# An antibody Fv against ribosomal protein bS16

The target is bS16, a protein of the bacterial small ribosomal subunit. The site spans its strands, nearby loops and parts of its helices.

Target sequence: MLRIRLSRHGRKKDPHYRVVVAEKHKAREGRFVEIVGYYNPALKPVRLKLDLDRIEHWVKQGAQPSNTVRVLINKVRQST

Starting Fv: VH: EVQLVESGGGLVKPGGSLKLSCAASGFLFRYYDMSWVRQSPEKRLEWVAEVDYKTGKKYYPDTLTGRFTISRDNAKNTLYLEMTSLRSEDTAMYYCASKKMGVDYWGQGTLVTVSA VL: DIVMTQSPSSLAVSVGEKVTMSCRSSQSITEKIYGMIYLAWFQQKPGQSPKMLIYWATAPESGVPDRFTGSGSGTDFTLTISSVQAEDLAVYYCKQDKSGNTFGGGTKLEIK

The two are predicted to dock like this:
């Protein structure tokens, strides 16, 4: 089962996230199917960029976004 | 692992033409923006072409319009640069680059020398 | 076109020293809604192709040592190497991609 989730990157006290499509049990190993976004909640303003077209494709194929990714998708949709 | 391998460079006389290729592997090529960047003998970097993965729209700097054409073949995971009416100032190392969500990958380059 | 200006053009330092180099854009390269800054730093070691170090002004690429830090906003950006190592001998380039793609002229770092 594919999921759309945050993948932690950056440094210990300065994290940022890639939004990735990955198999449920393989995401921790850094293995992913596609990068579909970027998120840094620690900066002001918050840094956020999503490829909504690719996200929608994967959701239609049965990939499940995490709760956090769902919130981010809604933020981007409301801004466009 | 991501790999971008350029080919097709060489020595050509002014006014000539070349077609460069870039073979891509290790990523979903069709969903990346792709570009060509060149580096002059003086080490100056200059972007020369880009193709948007979503629309297929091609972009060129104003200084190069009309002589260079970028294209991609998603079935072959290959990017191309067709160069015509070559001039000595086009002598450079030509790099293939991919871009997704701010992250760039570059090949090793292919050398183009334009000399009489 | 957005012009990118780097300074200094070259510098030489000893291993262990702190290095700061700057990149300035002729106009803002920041997106207002989500604050994305379209600025990247590249390292080119002798005989190699450029490799990305920093993207979106502050985000390190995978495998980039902690000594490399990107900072800045608006039109003024900085790459800092906190304690230079011998393998950091390279030319460093900045690039904007908010509108087209333009590179700075580079900063050549030499090790004494």
């Amino acid at each position: 089962m594919l999921r759309i989730r945050l993948s932690r990157h950056g440094r210990k006290k300065d994290p940022h996230y890639r939004v990735v499509v990955a198999e449920k049990h393989k995401a921790r190993e850094g293995r992913f199917v596609e990068i579909v976004g970027y998120y840094n909640p620690a900066l002001k303003p918050v840094r956020l960029k999503l490829d909504l077209d690719r996200i929608e494709h994967w959701v239609k194929q049965g990939a499940q976004p995490s709760n956090t990714v769902r919130v981010l998708i809604n933020k981007v949709r409301q801004s466009t | 692992e991501v790999q971008l391998v350029e080919s097709g460079g060489g020595l050509v006389k002014p006014g000539g033409s070349l077609k460069l290729s870039c073979a891509a592997s290790g990523f979903l090529f069709r969903y990346y923006d792709m570009s060509w960047v060149r580096q002059s003998p003086e080490k100056r970097l200059e972007w020369v072409a880009e193709v948007d993965y979503k629309t297929g729209k091609k972009y060129y700097p104003d200084t190069l319009t009309g002589r260079f054409t970028i294209s991609r073949d998603n079935a072959k995971n290959t990017l191309y640069l067709e160069m015509t009416s070559l001039r000595s100032e086009d002598t450079a190392m030509y790099y293939c680059a991919s871009k997704k969500m701010g992250v760039d990958y570059w090949g090793q380059g292919t050398l183009v020398t334009v000399s009489a | 076109d957005i012009v990118m200006t780097q300074s200094p053009s070259s510098l030489a330092v000893s291993v262990g020293e702190k290095v700061t180099m700057s990149c300035r854009s002729s106009q803002s390269i920041t997106e207002k809604i989500y604050g994305m800054i379209y600025l990247a730093w590249f390292q080119q070691k002798p005989g190699q192709s450029p490799k990305m170090l920093i993207y979106w002004a502050t985000a390190p690429e995978s495998g980039v040592p902690d000594r490399f830090t990107g900072s800045g906003s608006g039109t003024d950006f900085t790459l800092t190497i906190s304690s230079v190592q011998a393998e950091d001998l390279a030319v460093y380039y900045c690039k904007q991609d908010k509108s087209g793609n333009t590179f700075g002229g580079g900063t050549k770092l030499e090790i004494k």

All structures and outcomes here come from comparing computed models, not from measurement. Numbering runs sequentially along each chain, without an antibody numbering scheme. Binder residues are marked VH or VL, and unmarked residues are the target's. Each variant is compared with its parent, the best design so far.

## CDR-L2 and the acidic patch

The first variant combines VL W56G and VL E61W. In the parent, the tryptophan rests on Y38 and K49, and the glutamate pairs with R18. The variant is predicted to behave as a severely compromised binder. No reliable pose emerges, plausibly because an aromatic surface and a salt bridge vanish together.

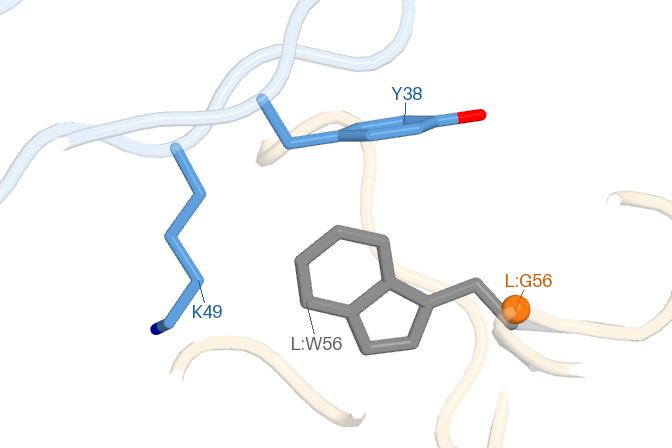
VL W56G near Y38 and K49, overlaid on the parent's pose, with the old side chain gray, the new orange and target residues blue. Dashes in these pictures mark polar contacts in a single prediction; a bond that most other predictions lack is treated as absent in the text.

VH Y53E and VH K100Y replace a tyrosine that hydrogen-bonds to D51 and touches R54, and a lysine that lies on I35 and pairs with E34 and D51. This variant is a far weaker predicted binder than the parent. VH Y100 hydrogen-bonds to D51, but VH E53 finds no stable partner; a carboxylate probably suits this acidic patch poorly.

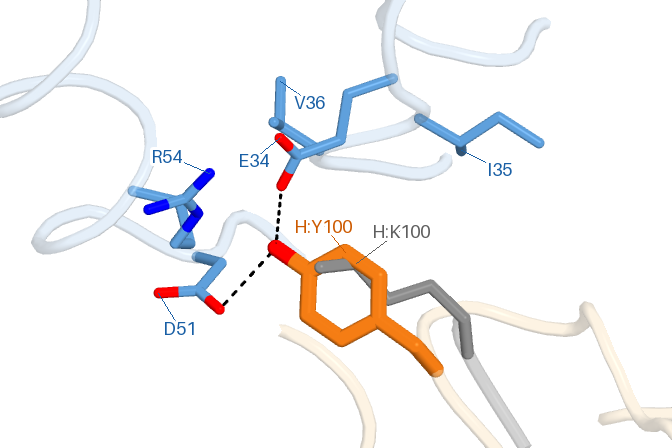
VH K100Y with E34, I35, V36, D51 and R54.

VH K100N changes the same lysine, alongside VL Y34F, whose tyrosine sits against L48, V76 and S79 and hydrogen-bonds to S79 and the K75 backbone. Carrying both, the binder forms a stronger modeled interaction, and this variant becomes the parent. VH N100 hydrogen-bonds to the I35 backbone, while VL F34 keeps the nonpolar contacts. VH Y31 shifts from R54 onto V33 and W58, and VH Y53 turns to E34. Better seating may outweigh the lost polar contacts, though neither edit can be credited alone.

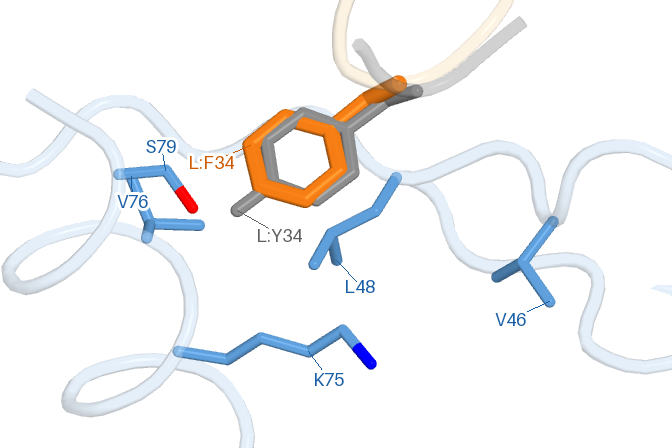
VL Y34F with V46, L48, K75, V76 and S79.

## The central strand and its flanks

VH Y53W and VH M101Y alter the tyrosine now bonded to E34 and a methionine lying across I35, V36, G37, K49 and D51. When they are modeled, the complex is greatly destabilized. It has no dependable pose, perhaps because a rigid ring cannot follow the strand as methionine does.

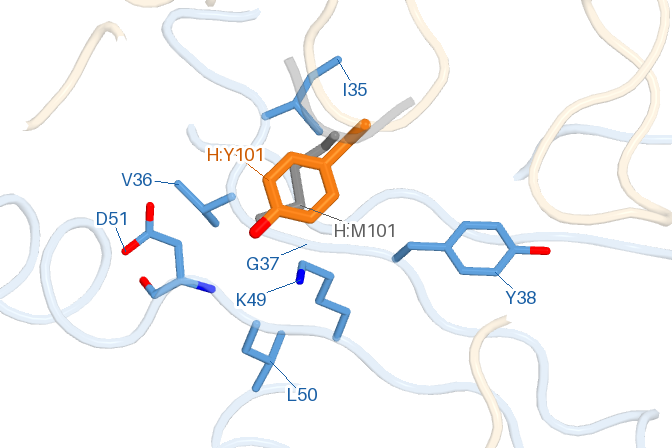
VH M101Y with I35, V36, G37, Y38, K49 and D51.

VH Y53L removes that bond to E34, and VL A59P replaces an alanine against H16 and Y38. The model expects binding to fall steeply. The proline keeps both neighbors, but the leucine makes no lasting contact and VH Y31 leaves V33 and W58. The two VH tyrosines may support each other.

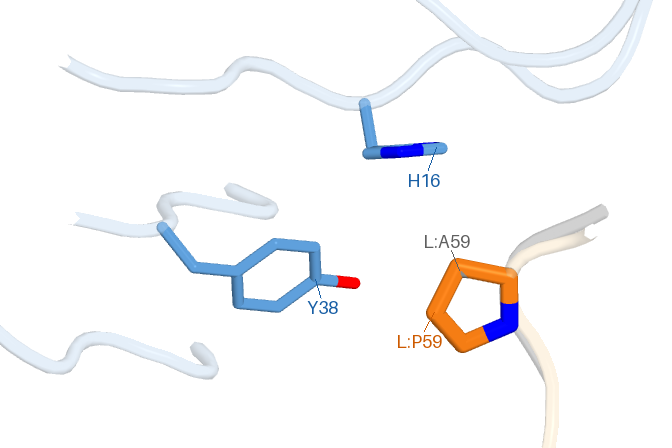
VL A59P with H16 and Y38.

VH Y31N changes the ring on V33, E34 and W58, while VL I37R changes a residue that only grazes R47. The variant is predicted to behave as a much poorer binder. The asparagine bonds to the V33 backbone but loses W58, and the arginine brings positive charge beside R47. Either lost packing or repulsion could be responsible.

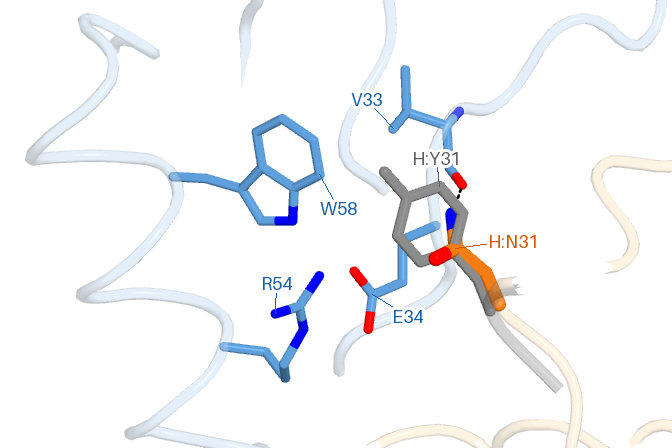
VH Y31N with V33, E34, R54 and W58.

VH Y31V changes the same ring, and VH N100M replaces the amide bonded to the I35 backbone. This variant is a far weaker binder in the model. The valine reaches only E34, the methionine just brushes I35, and VH L28 and VH Y53 lose contacts too. Neither replacement seems able to hold this flank in place.

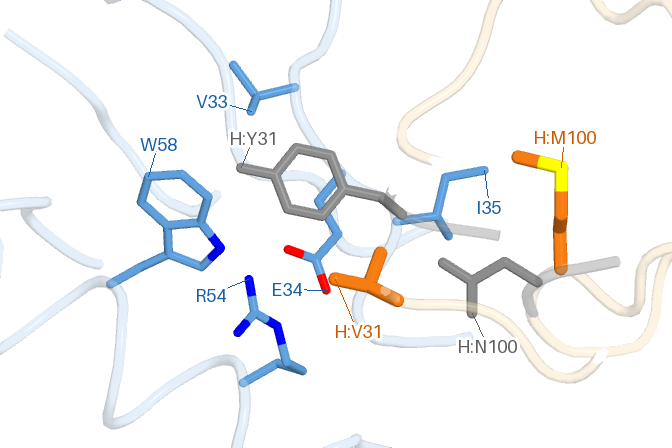
VH Y31V and VH N100M with V33, E34, I35, R54 and W58.

## The surfaces under CDR-L1 and CDR-L2

VH Y31L again replaces the tyrosine on V33 and W58, this time with VL M36W, where methionine nestles among Y38, R47, L48 and K49. With both, the predicted interaction is much weaker. No credible pose is found; the indole may be too bulky, and leucine may cover too little.

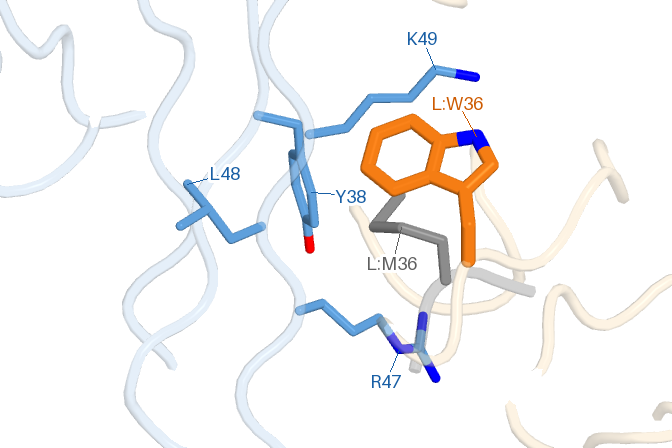
VL M36W with Y38, R47, L48 and K49.

VH N100R and VL F34I replace the amide at I35 and the ring against L48, K75, V76 and S79. The modeled complex is severely destabilized. Without a trustworthy pose, one can only suspect that arginine is too long or isoleucine too short.

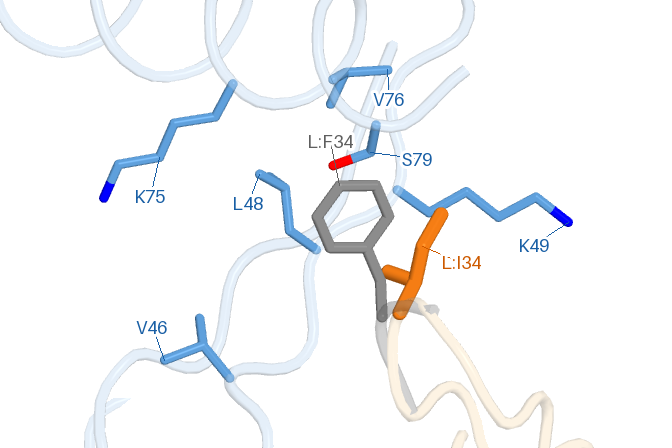
VL F34I with V46, L48, K49, K75, V76 and S79.

VH Y32I changes a residue skimming F32 and I35, and VL W56Y changes the indole on Y38 and K49. Binding is expected to fall. The isoleucine has no consistent contact, VH Y31 slips off V33, and VL Y56 holds Y38 but loses K49. The smaller ring probably cannot span both.

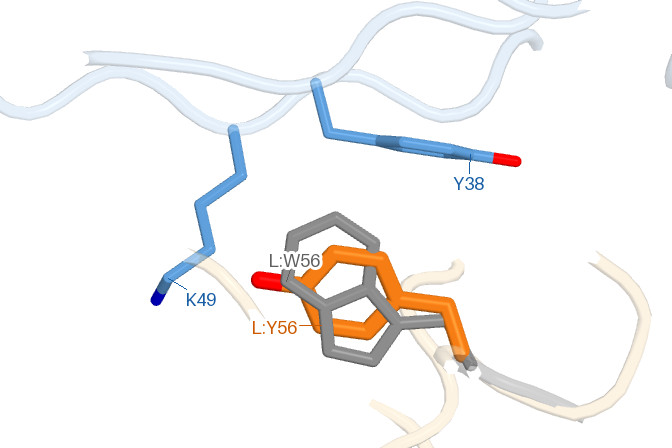
VL W56Y with Y38 and K49.

VL T58D and VL P60L replace a threonine lightly touching L43 and a proline on R11. The variant behaves as a compromised binder in the prediction. The aspartate pairs with R47 and the leucine stays on R11, but VL W56 loses K49 and VL P65 its backbone bond to R11. The new salt bridge seems not to repay a disturbed loop.

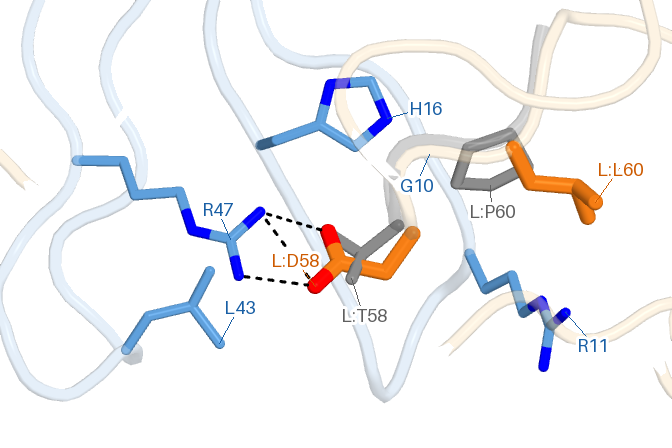
VL T58D and VL P60L with G10, R11, H16, L43 and R47.

VL P60L, at the R11 contact, is next paired with VL M36D, at the methionine between Y38 and L48. This variant is a far weaker predicted binder. It has no convincing pose. Since the preceding variant still docks with VL L60, suspicion falls on placing a charge where nonpolar packing was, despite the nearby R47 and K49.

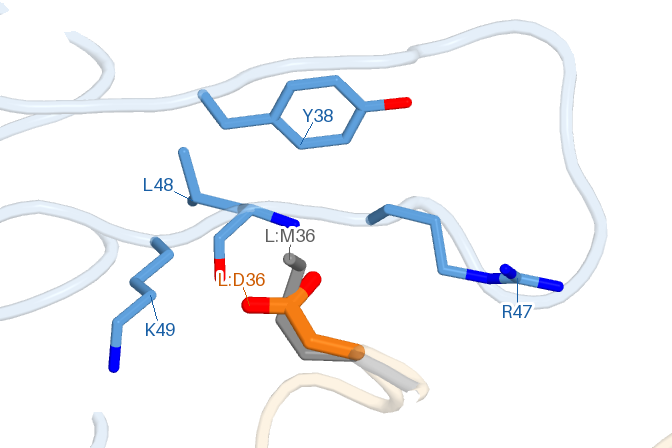
VL M36D near Y38, R47, L48 and K49, overlaid on the parent's pose.

## The VH flank and the tip of CDR-L1

VH N100Y and VL T58I replace the amide at I35 and the threonine near L43. Carrying them, the binder forms a weaker modeled interaction. The isoleucine gains H16, while the tyrosine bonds to D51, and VH L28 and VH Y31 leave V33. The VH loops apparently slide back toward their starting arrangement.

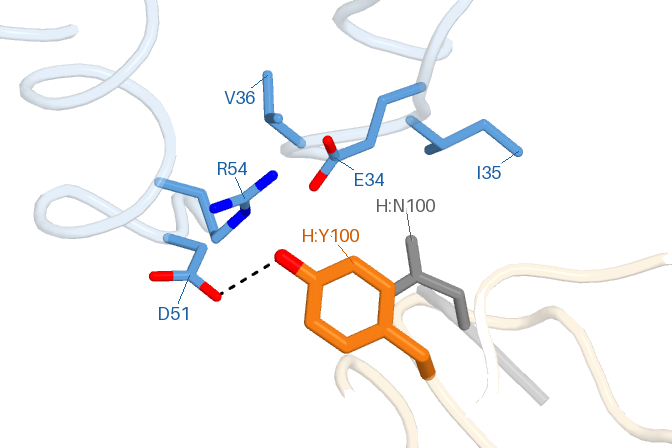
VH N100Y with E34, I35, V36, D51 and R54.

VH G26Y changes a glycine with no regular target contact, and VH L28F a leucine on V33. When these are modeled, the complex is stabilized, and this variant becomes the parent. VH F28 covers F32 as well as V33, a likely source of the gain. VH Y26 remains off the target, though an indirect contribution is possible.

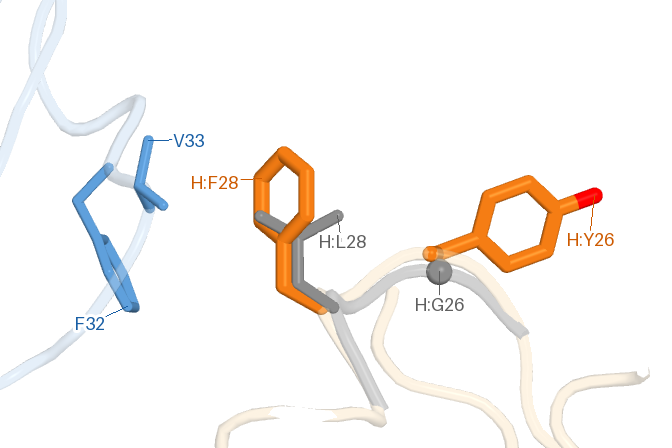
VH G26Y and VH L28F with F32 and V33.

VL F34P and VL G35P replace the ring between L48 and V76 and a glycine whose backbone bonds to R47. The model expects binding to drop sharply. VL P35 keeps that bond, but VL P34 scarcely reaches L48 and K49, and VL M36 loses Y38 and L48. Consecutive prolines probably distort the loop, besides removing its aromatic anchor.

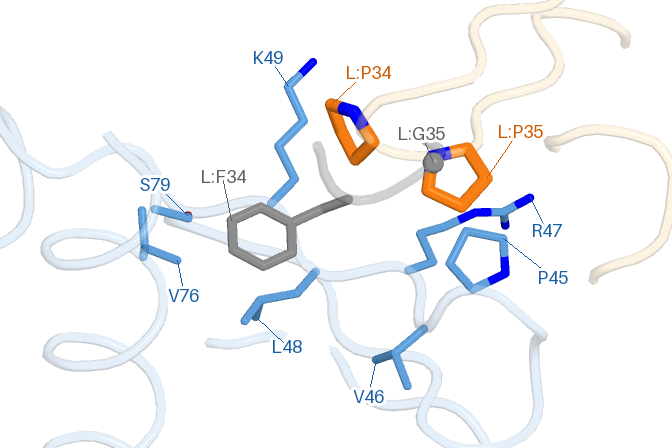
VL F34P and VL G35P with P45, R47, L48, K49, V76 and S79.

VH F28L and VH N100K restore two starting residues, replacing the ring on F32 and V33 and the amide at I35. The variant is predicted to behave as a poorer binder. The lysine regains salt bridges to E34 and D51 but approaches the positive R54; the leucine loses F32, and VH Y31 leaves V33 and W58. Packing appears to matter more here than ion pairs.

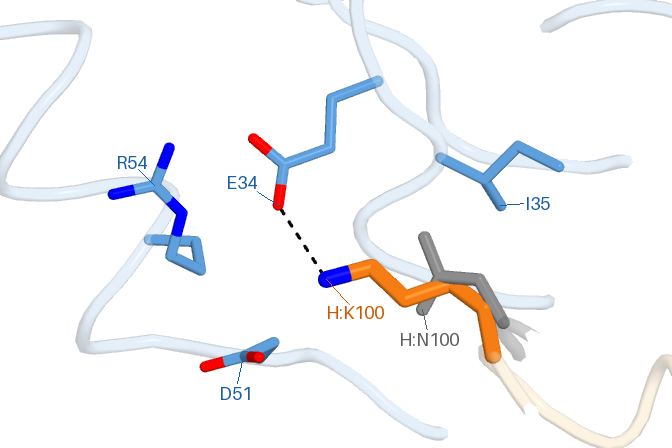
VH N100K with E34, I35, D51 and R54.

VL I33R and VL G35A change an isoleucine just touching S79 and the glycine bonded to R47. This variant is about equal to the parent in predicted binding, and the parent stays. The arginine hydrogen-bonds to T80 and the S79 backbone, while the alanine keeps R47 and adds P45. These contacts may be too peripheral to count.

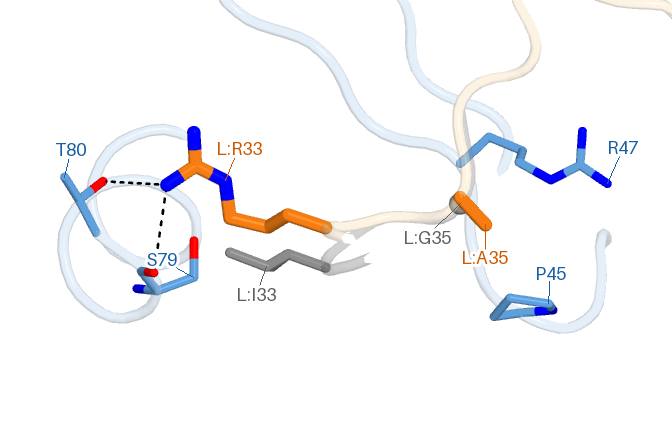
VL I33R and VL G35A with P45, R47, S79 and T80.

## What bS16 asks of a binder

The best design carries VH G26Y, VH L28F, VH K100N and VL Y34F. It has a confidently modeled interface and is predicted to bind far better than the start.

Final Fv: VH: EVQLVESGGGLVKPGGSLKLSCAASYFFFRYYDMSWVRQSPEKRLEWVAEVDYKTGKKYYPDTLTGRFTISRDNAKNTLYLEMTSLRSEDTAMYYCASKNMGVDYWGQGTLVTVSA VL: DIVMTQSPSSLAVSVGEKVTMSCRSSQSITEKIFGMIYLAWFQQKPGQSPKMLIYWATAPESGVPDRFTGSGSGTDFTLTISSVQAEDLAVYYCKQDKSGNTFGGGTKLEIK

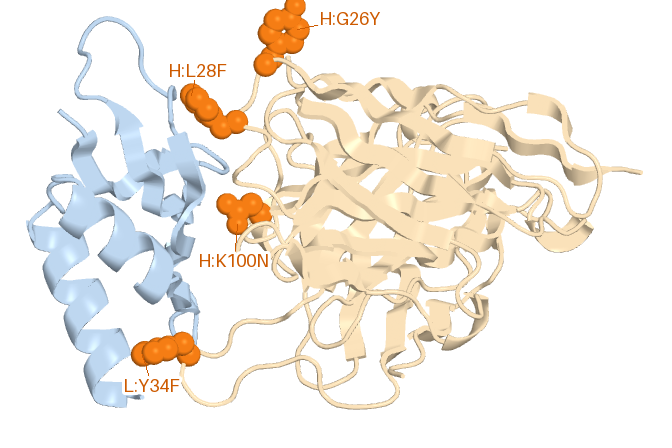
The final complex, with the target pale blue, the binder pale orange and side chains changed from the start as orange spheres.

Because the edits come in pairs, single-position preferences are inferences. The predictions favor aromatic cover at both ends of the site: VH F28 and VH Y31 over F32, V33 and W58, and VL F34 against L48 and V76. Between them, they favor flexible methionines at VH 101 and VL 36, and the broad VL W56 across Y38 and K49.

The favored polar contacts are a compact amide at VH 100 for the I35 backbone and a tyrosine at VH 53 for E34. Salt bridges from VH K54 to D51, VL E61 to R18 and VL D66 to R11 persist in the final model.

The models argue against shrinking the aromatic anchors, putting rings or charge in place of the methionines, lengthening VH 100, and stiffening CDR-L1 with prolines. They also disfavor like charges near D51 or R47, and new salt bridges that come at the cost of packing.